# Fitting a minibinder to an ArsR family regulator

How can a small protein cover a greasy surface while also accommodating the charges around it? The target, an ArsR family DNA-binding transcriptional regulator from Gammaproteobacteria, poses this problem with a mostly helical site where leucines lie among lysines, glutamates and histidines.

Target sequence: MDLNTAASALKELGHPTRLAVYKTLVKAGHGGLPVGDLQKQLDIPASTLSHHLSALMSVGLIRQDRQGRTLFCLPQYERLEQLLAFLVEECCSGEGGCGLSLPTQLTERTE

The binder has 72 residues, forming two helices joined by an acidic loop.

Starting binder: SLAYYAALGRAWRPPKKNLKRIIRNILEQLEDDDDEDDDGLTLEETAAIAAEGLNELFDDFMEIRLARARNQ

In silico complex, binder last:
């Protein structure tokens, strides 16, 4: 993940309502939530939610998937992982390392 | 794998303590980006919110990923 991509994602997470949207989806798991259920849980106007979802999609932290008549919002854990790894590297590069570099080939899947 | 997430957990300790500062420095590199969508939040406020949020997200992320890796 490059610096501009990481900075854009961090900017979008640095908003209390948008962070709450994202945290709710992360806790829901890989299956995400229907947009309607997300709106009900957060108790915010539909236009406000739509605005924040668009921002999160623009940086790849979530995606949407239409399953029949239902639009699901899903967290993209791989993007979050890349962002976390970037922050580890950024923390350590200026001061001679906080430890070993992260394994670059490991994923949640074993292949 | 479990080894990767264990390594990530150990590596998060230093950024966890300094995360607001690290994020603020990163965000400064977006001076030419559009800030109107942040509802008038300052750079410091944006960094503080993102830092607190990412520390919480880190815990949730690790729990979910470790559970999935273990149950495959």
């Amino acid at each position: 993940m490059d610096l501009n991509t990481a900075a854009s994602a961090l900017k979008e997470l640095g908003h209390p309502t948008r962070l709450a949207v994202y945290k709710t989806l992360v806790k829901a798991g890989h299956g995400g939530l229907p947009v309607g259920d997300l709106q009900k849980q957060l108790d915010i106007p539909a236009s406000t939610l739509s605005h924040h979802l668009s921002a999160l999609m623009s940086v790849g932290l979530i995606r949407q998937d239409r399953q029949g008549r239902t639009l699901f919002c899903l967290p993209q854990y791989e993007r979050l992982e890349q962002l976390l790894a970037f922050l580890v590297e950024e923390c350590c590069s200026g001061e001679g390392g906080c430890g070993l570099s992260l394994p670059t080939q490991l994923t949640e899947r074993t292949e | 794998s479990l080894a990767y997430y264990a390594a990530l957990g150990r590596a998060w300790r230093p950024p966890k303590k300094n995360l607001k500062r690290i994020i603020r420095n990163i965000l400064e590199q977006l001076e030419d980006d559009d800030d109107e969508d942040d509802d008038g939040l300052t750079l410091e406020e944006t960094a503080a919110i993102a830092a607190e949020g990412l520390n919480e997200l880190f815990d949730d992320f690790m729990e979910i990923r470790l559970a999935r890796a273990r149950n495959q």

Every structure and binding outcome here comes from computational prediction, with nothing measured. Each mutant is compared with the parent sequence, meaning the best design so far.

## D37V+R68Q

Binder Asp37, in the loop, has no steady partner, while Arg68 in helix 2 hydrogen-bonds to and rests against target His30. With D37V+R68Q, would the complex be more or less stable?

Result: About equally stable in the prediction, so the parent sequence stays. Val37 remains unengaged, and Gln68 keeps the hydrogen bond, suggesting that this contact needs no positive charge.

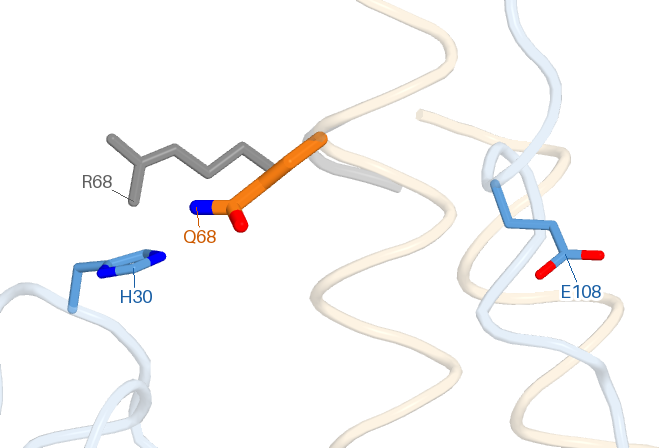
R68Q beside target His30 and Glu108, with the old side chain gray, the new one orange and target residues blue. In every panel, a dashed line is a polar contact in that particular model; the discussion ignores those that don't recur across predictions.

## A50F+I64M

In helix 2, Ala50 grazes target Leu10, Leu13 and Gly14, and Ile64 meets target Val26 and Tyr77. Does the A50F+I64M mutant bind more tightly than the parent sequence?

Result: No; predicted binding is far weaker, and both swaps are dropped. Phe50 reaches target Leu10, Leu13 and Leu87, and Met64 meets target His30 and Tyr77. However, binder Pro15 and Leu19 lose their contacts, so the added bulk may displace helix 1.

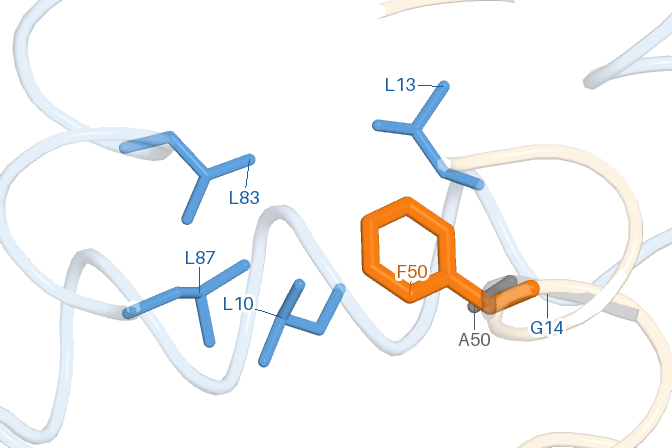
A50F among target Leu10, Leu13, Gly14 and Leu87.

## I26Q+L41I

Ile26 in helix 1 nestles among target Leu3, Ala7, Leu10, Phe86 and Glu90, while Leu41 in the loop touches target His15. Is I26Q+L41I something I'd regret ordering?

Result: Probably; modelled binding gets worse, and the parent sequence stands. Ile41 still touches target His15, but Gln26 gives up target Leu3 and Glu90. A polar amide plausibly suits this oily patch poorly, though either swap could contribute.

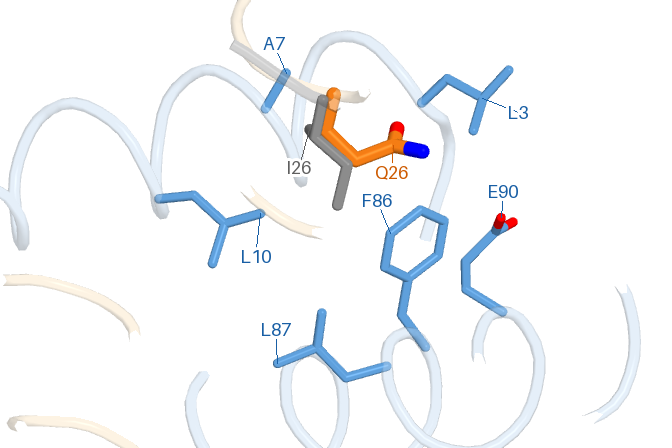
I26Q with target Leu3, Ala7, Leu10 and Phe86.

## L27D+G53S

Leu27 in helix 1 lies against target Leu10 and Lys11, and Gly53 in helix 2 skims target Leu19. Would L27D+G53S make the complex more or less stable?

Result: Far less stable by prediction, so neither swap is kept. No reliable binding arrangement emerges, leaving the new contacts unknown. Burying a charge beside target Leu10 could be costly, as could crowding at binder position 53.

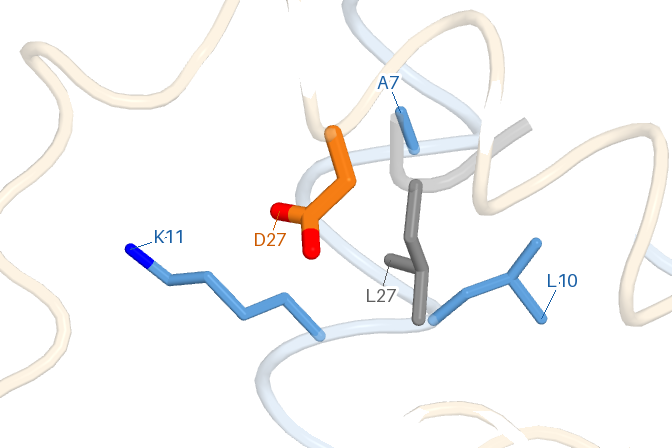
L27D laid onto the earlier design's pose, near target Ala7, Leu10 and Lys11.

## P15L+T46W

Pro15 in helix 1 contacts target Val88 and Cys91, while Thr46 in helix 2 sits on target Gly14. Does P15L+T46W tighten binding?

Result: No, computed binding is essentially unchanged, and the parent sequence remains. Leu15 adds target Leu87. Trp46 covers target Lys11, Gly14 and His15 and hydrogen-bonds to that lysine's backbone. Contacts lost by binder Leu8, Ile26 and Leu41 may offset these gains.

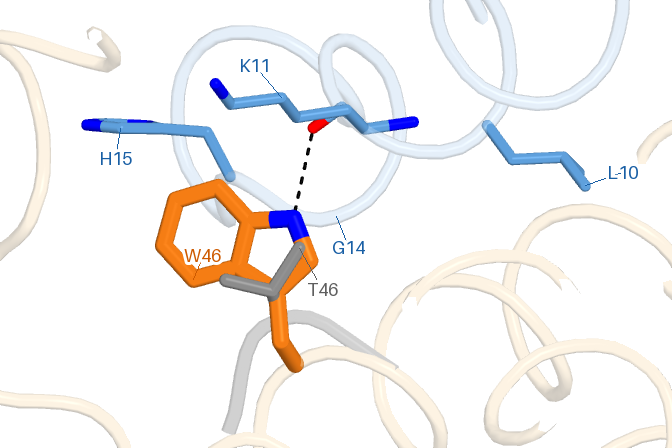
T46W next to target Lys11, Gly14 and His15.

## S1L+L41I

Ser1, at the binder's tip, brushes target Leu106, and loop residue Leu41 leans on target His15. Would I regret ordering S1L+L41I?

Result: Probably; binding is predicted to worsen, so the mutant is set aside. Leu1 finds no lasting partner and Ile41 retains target His15, so the contacts offer little explanation. Both mutants carrying L41I fare worse, hinting that branching near the backbone fits poorly here.

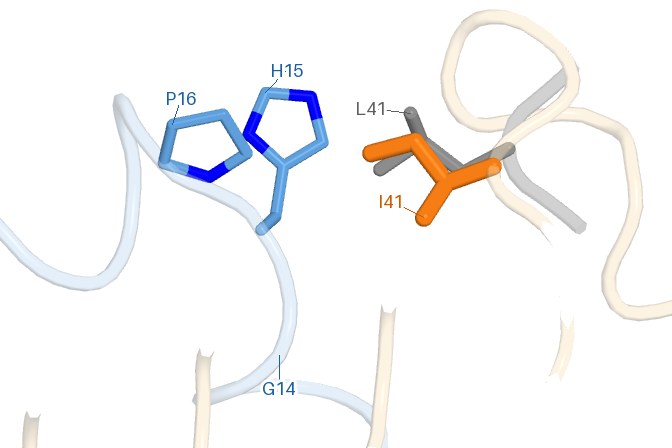
L41I beside target Gly14, His15 and Pro16.

## L41F+R65E

Binder Leu41 touches target His15, and Arg65 in helix 2 forms a salt bridge with target Glu81. If L41F+R65E goes in, is the complex more or less stable?

Result: More stable in the model, and this mutant becomes the parent sequence. Phe41 spans target His15 and Pro16, while Glu65 trades the salt bridge for a hydrogen bond to target His30. Aromatic rings often sit well against histidine and proline, which may explain the gain, although neither swap is tested alone.

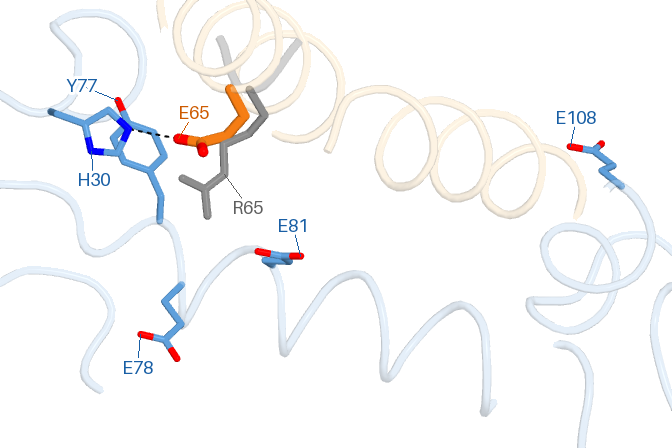
R65E with target His30, Tyr77 and Glu81.

## P14R+E65R

Pro14 in helix 1 rests on target Cys98, and binder Glu65 hydrogen-bonds to target His30. Does P14R+E65R bind more tightly than the new parent sequence?

Result: No, predicted binding is about the same, so Pro14 and Glu65 stay. Arg14 touches target Cys98 and hydrogen-bonds to its backbone, while Arg65 regains target Glu81 and meets Tyr77. Position 65 seems to accept either charge, pointing tentatively to Phe41 as the source of the previous gain.

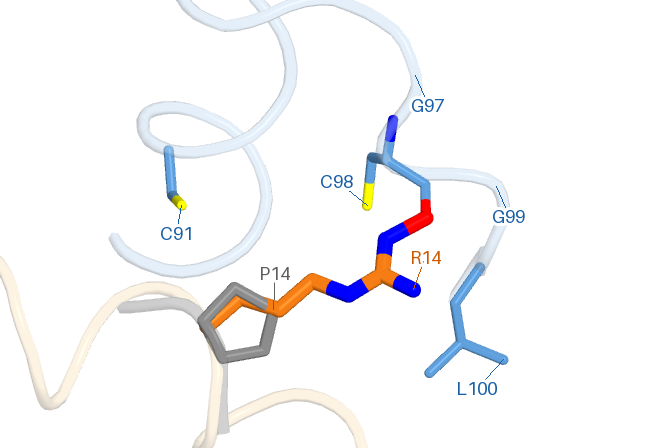
P14R near target Cys91, Cys98 and Leu100.

## E56L+F61L

In helix 2, Glu56 makes a salt bridge with target Lys23, and Phe61 fits among target Tyr77, Leu80, Glu81 and Leu84. Is E56L+F61L an order I'd regret?

Result: Probably; computed binding gets far worse, and both swaps are discarded. Leu56 touches target Lys23 but cannot pair with its charge, and Leu61 reaches only target Val26. Losing the ion pair, the ring's broad coverage, or both is the likely cause.

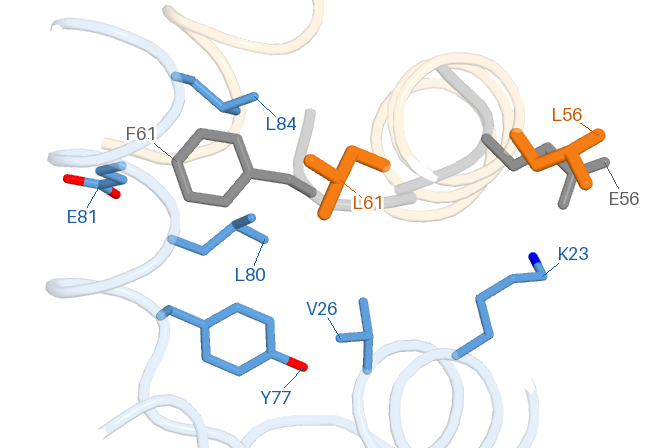
F61L and E56L with target Lys23, Val26, Tyr77, Leu80 and Leu84.

## L8F+I49T

Leu8 in helix 1 now only grazes target Val88, while Ile49 in helix 2 covers target Gly14, His15 and Pro16. Would L8F+I49T leave the complex more or less stable?

Result: More stable, the prediction says, and both swaps join the parent sequence. Phe8 reaches target Leu84, Ala85 and Leu102, while the smaller Thr49 keeps target Gly14 and Pro16. The ring plausibly fills hydrophobic space that leucine leaves open, but its share cannot be separated from that of Thr49.

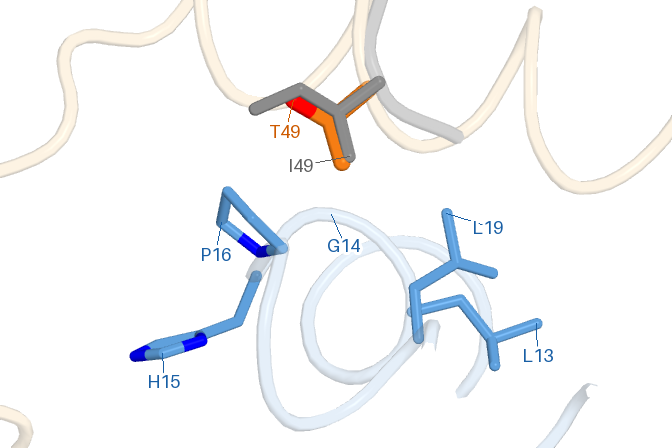
I49T beside target Gly14, His15 and Pro16.

## R13A+N25R

Arg13 and Asn25, both in helix 1, make no consistent contact with the target. Does the R13A+N25R mutant bind more tightly?

Result: No, modelled binding hardly changes, and the parent sequence is retained. Ala13 touches nothing on the target, and Arg25 only skims target Glu90. Both positions probably lie too far out to matter much.

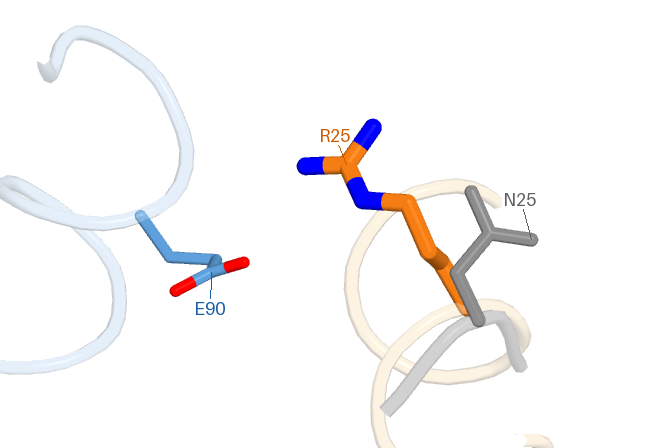
N25R near target Glu90.

## F8L+L57F

Binder Phe8 lies against target Leu84, Ala85 and Leu102, and Leu57 in helix 2 against target Tyr22, Lys23 and Val26. Would I be sorry to order F8L+L57F?

Result: Probably; predicted binding is far worse, so neither swap survives. Leu8 has no steady contact. Phe57 adds target Leu80, but the binder shifts and its Trp12 loses target Leu84 and Leu87. The larger residue 57 may act as a wedge, compounding the loss of the ring at position 8.

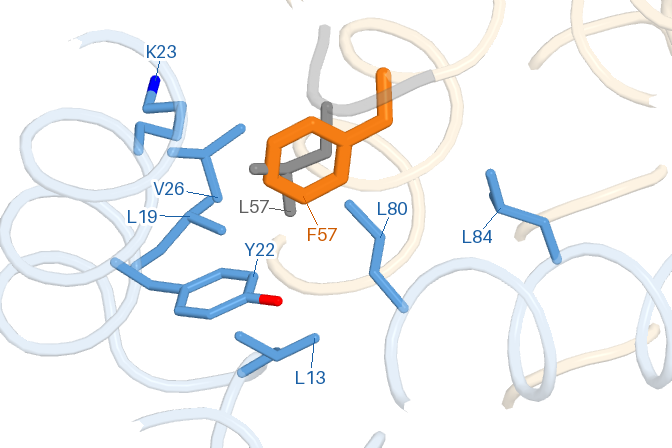
L57F among target Tyr22, Lys23, Val26 and Leu80.

## P14V+D38E

Binder Pro14 touches target Cys98, while Asp38 in the loop currently lacks a regular partner. With P14V+D38E, would the complex be more or less stable?

Result: About equally stable as computed, so the parent sequence holds. Val14 adds target Cys91. Glu38 meets target His15, hydrogen-bonds to His51 and forms a salt bridge with Arg18, but also approaches the target's negative Glu12. Repulsion and the cost of shedding water may cancel the benefit.

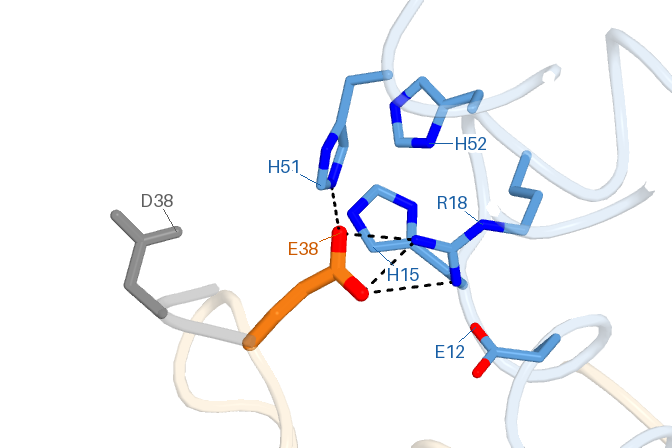
D38E with target Glu12, His15, Arg18 and His51.

## D33K+F58L

Asp33 in the loop brushes target Lys11, and Phe58 in helix 2 presses on target Leu84. Does D33K+F58L bind more tightly than the parent sequence?

Result: No; binding is expected to be far weaker, and the mutant is dropped. Lys33 has no steady partner, and Leu58 scarcely reaches target Leu84. Looser hydrophobic packing is a likely reason, though reversing a charge near target Lys11 may also hurt.

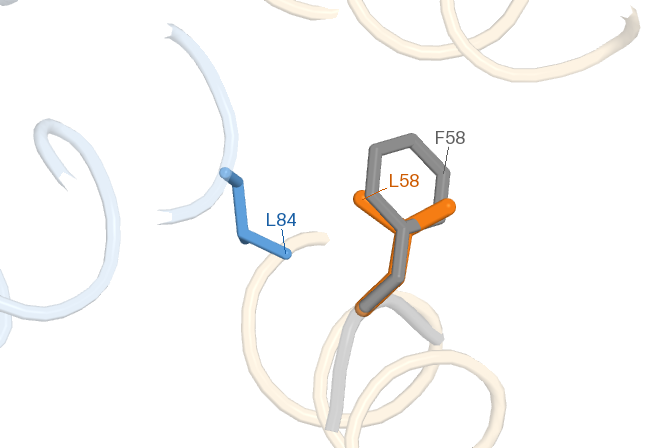
F58L beside target Leu84.

## D33E+F61P

Binder Asp33 lightly touches target Lys11, while Phe61 contacts target Leu80, Glu81 and Leu84. Is D33E+F61P something I'd regret ordering?

Result: Probably; modelled binding gets far worse, and the parent sequence stays. Neither new residue holds on to the target, and the binder shifts position. Proline removes the aromatic ring and tends to disrupt helices, making it a likelier cause than the mild swap at position 33.

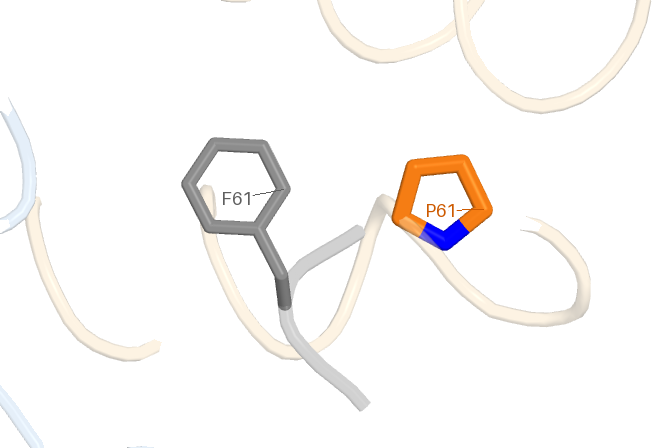
F61P, with the old binder laid onto the new pose.

## Y4W+D60E

Tyr4 in helix 1 rests on target Glu81 and Pro103, hydrogen-bonding to the former and to the latter's backbone. Asp60 in helix 2 forms a salt bridge with target Lys27. Would Y4W+D60E make the complex more or less stable?

Result: Far less stable in the prediction, so both swaps are rejected. Trp4 moves to target Leu102 and Leu106 without those hydrogen bonds, and Glu60 touches target Lys27 without the salt bridge. Binder Phe8 and Trp12 also lose target Leu84. These polar contacts seem to depend on exact reach and geometry.

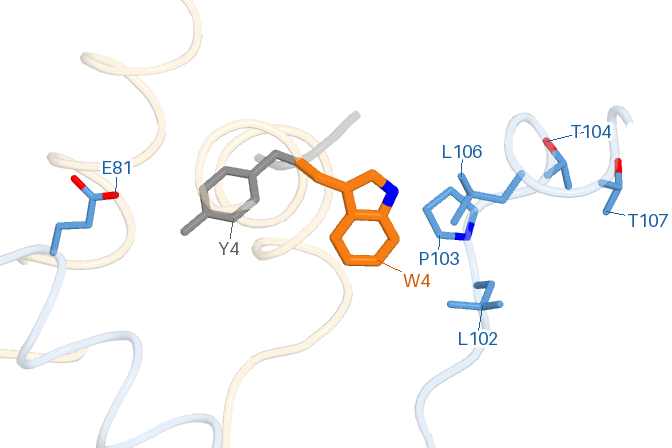
Y4W with target Glu81, Leu102, Pro103 and Leu106.

## The resulting design

The best design carries L8F+L41F+I49T+R65E. It is predicted to bind far better than the start, and its interface is modelled with confidence.

Final binder: SLAYYAAFGRAWRPPKKNLKRIIRNILEQLEDDDDEDDDGFTLEETAATAAEGLNELFDDFMEIELARARNQ

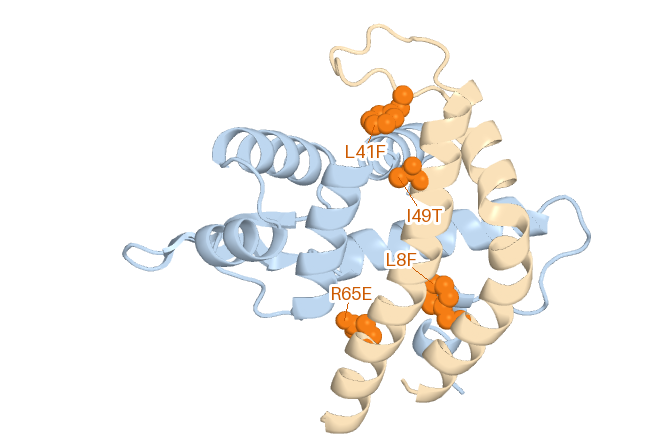
The whole final complex, with the target pale blue, the binder pale orange and side chains that differ from the start as orange spheres.

## What does this target want from a binder?

The predictions favor a broad hydrophobic face spread over both helices, although paired swaps leave individual roles inferred. Aromatic rings at binder positions 8, 12, 58 and 61 gather around target Leu84. Aliphatic Ile23, Ile26 and Leu27 cover target Leu10, and Leu57 fits beside target Tyr22 and Val26. In the binder's loop, Phe41 suits target His15 and Pro16, with Thr49 accommodated nearby.

Around this face, the favored design keeps Tyr4 hydrogen-bonded to target Glu81, and Glu56 and Asp60 paired with target Lys23 and Lys27. Binder positions 13, 14, 25 and 65 appear more forgiving.

The predictions argue against polar residues at binder positions 26 and 27, bulky rings at 50 and 57, isoleucine at 41, tryptophan at 4, and removing the rings at 58 or 61. A new contact appears most useful when the rest of the interface stays seated.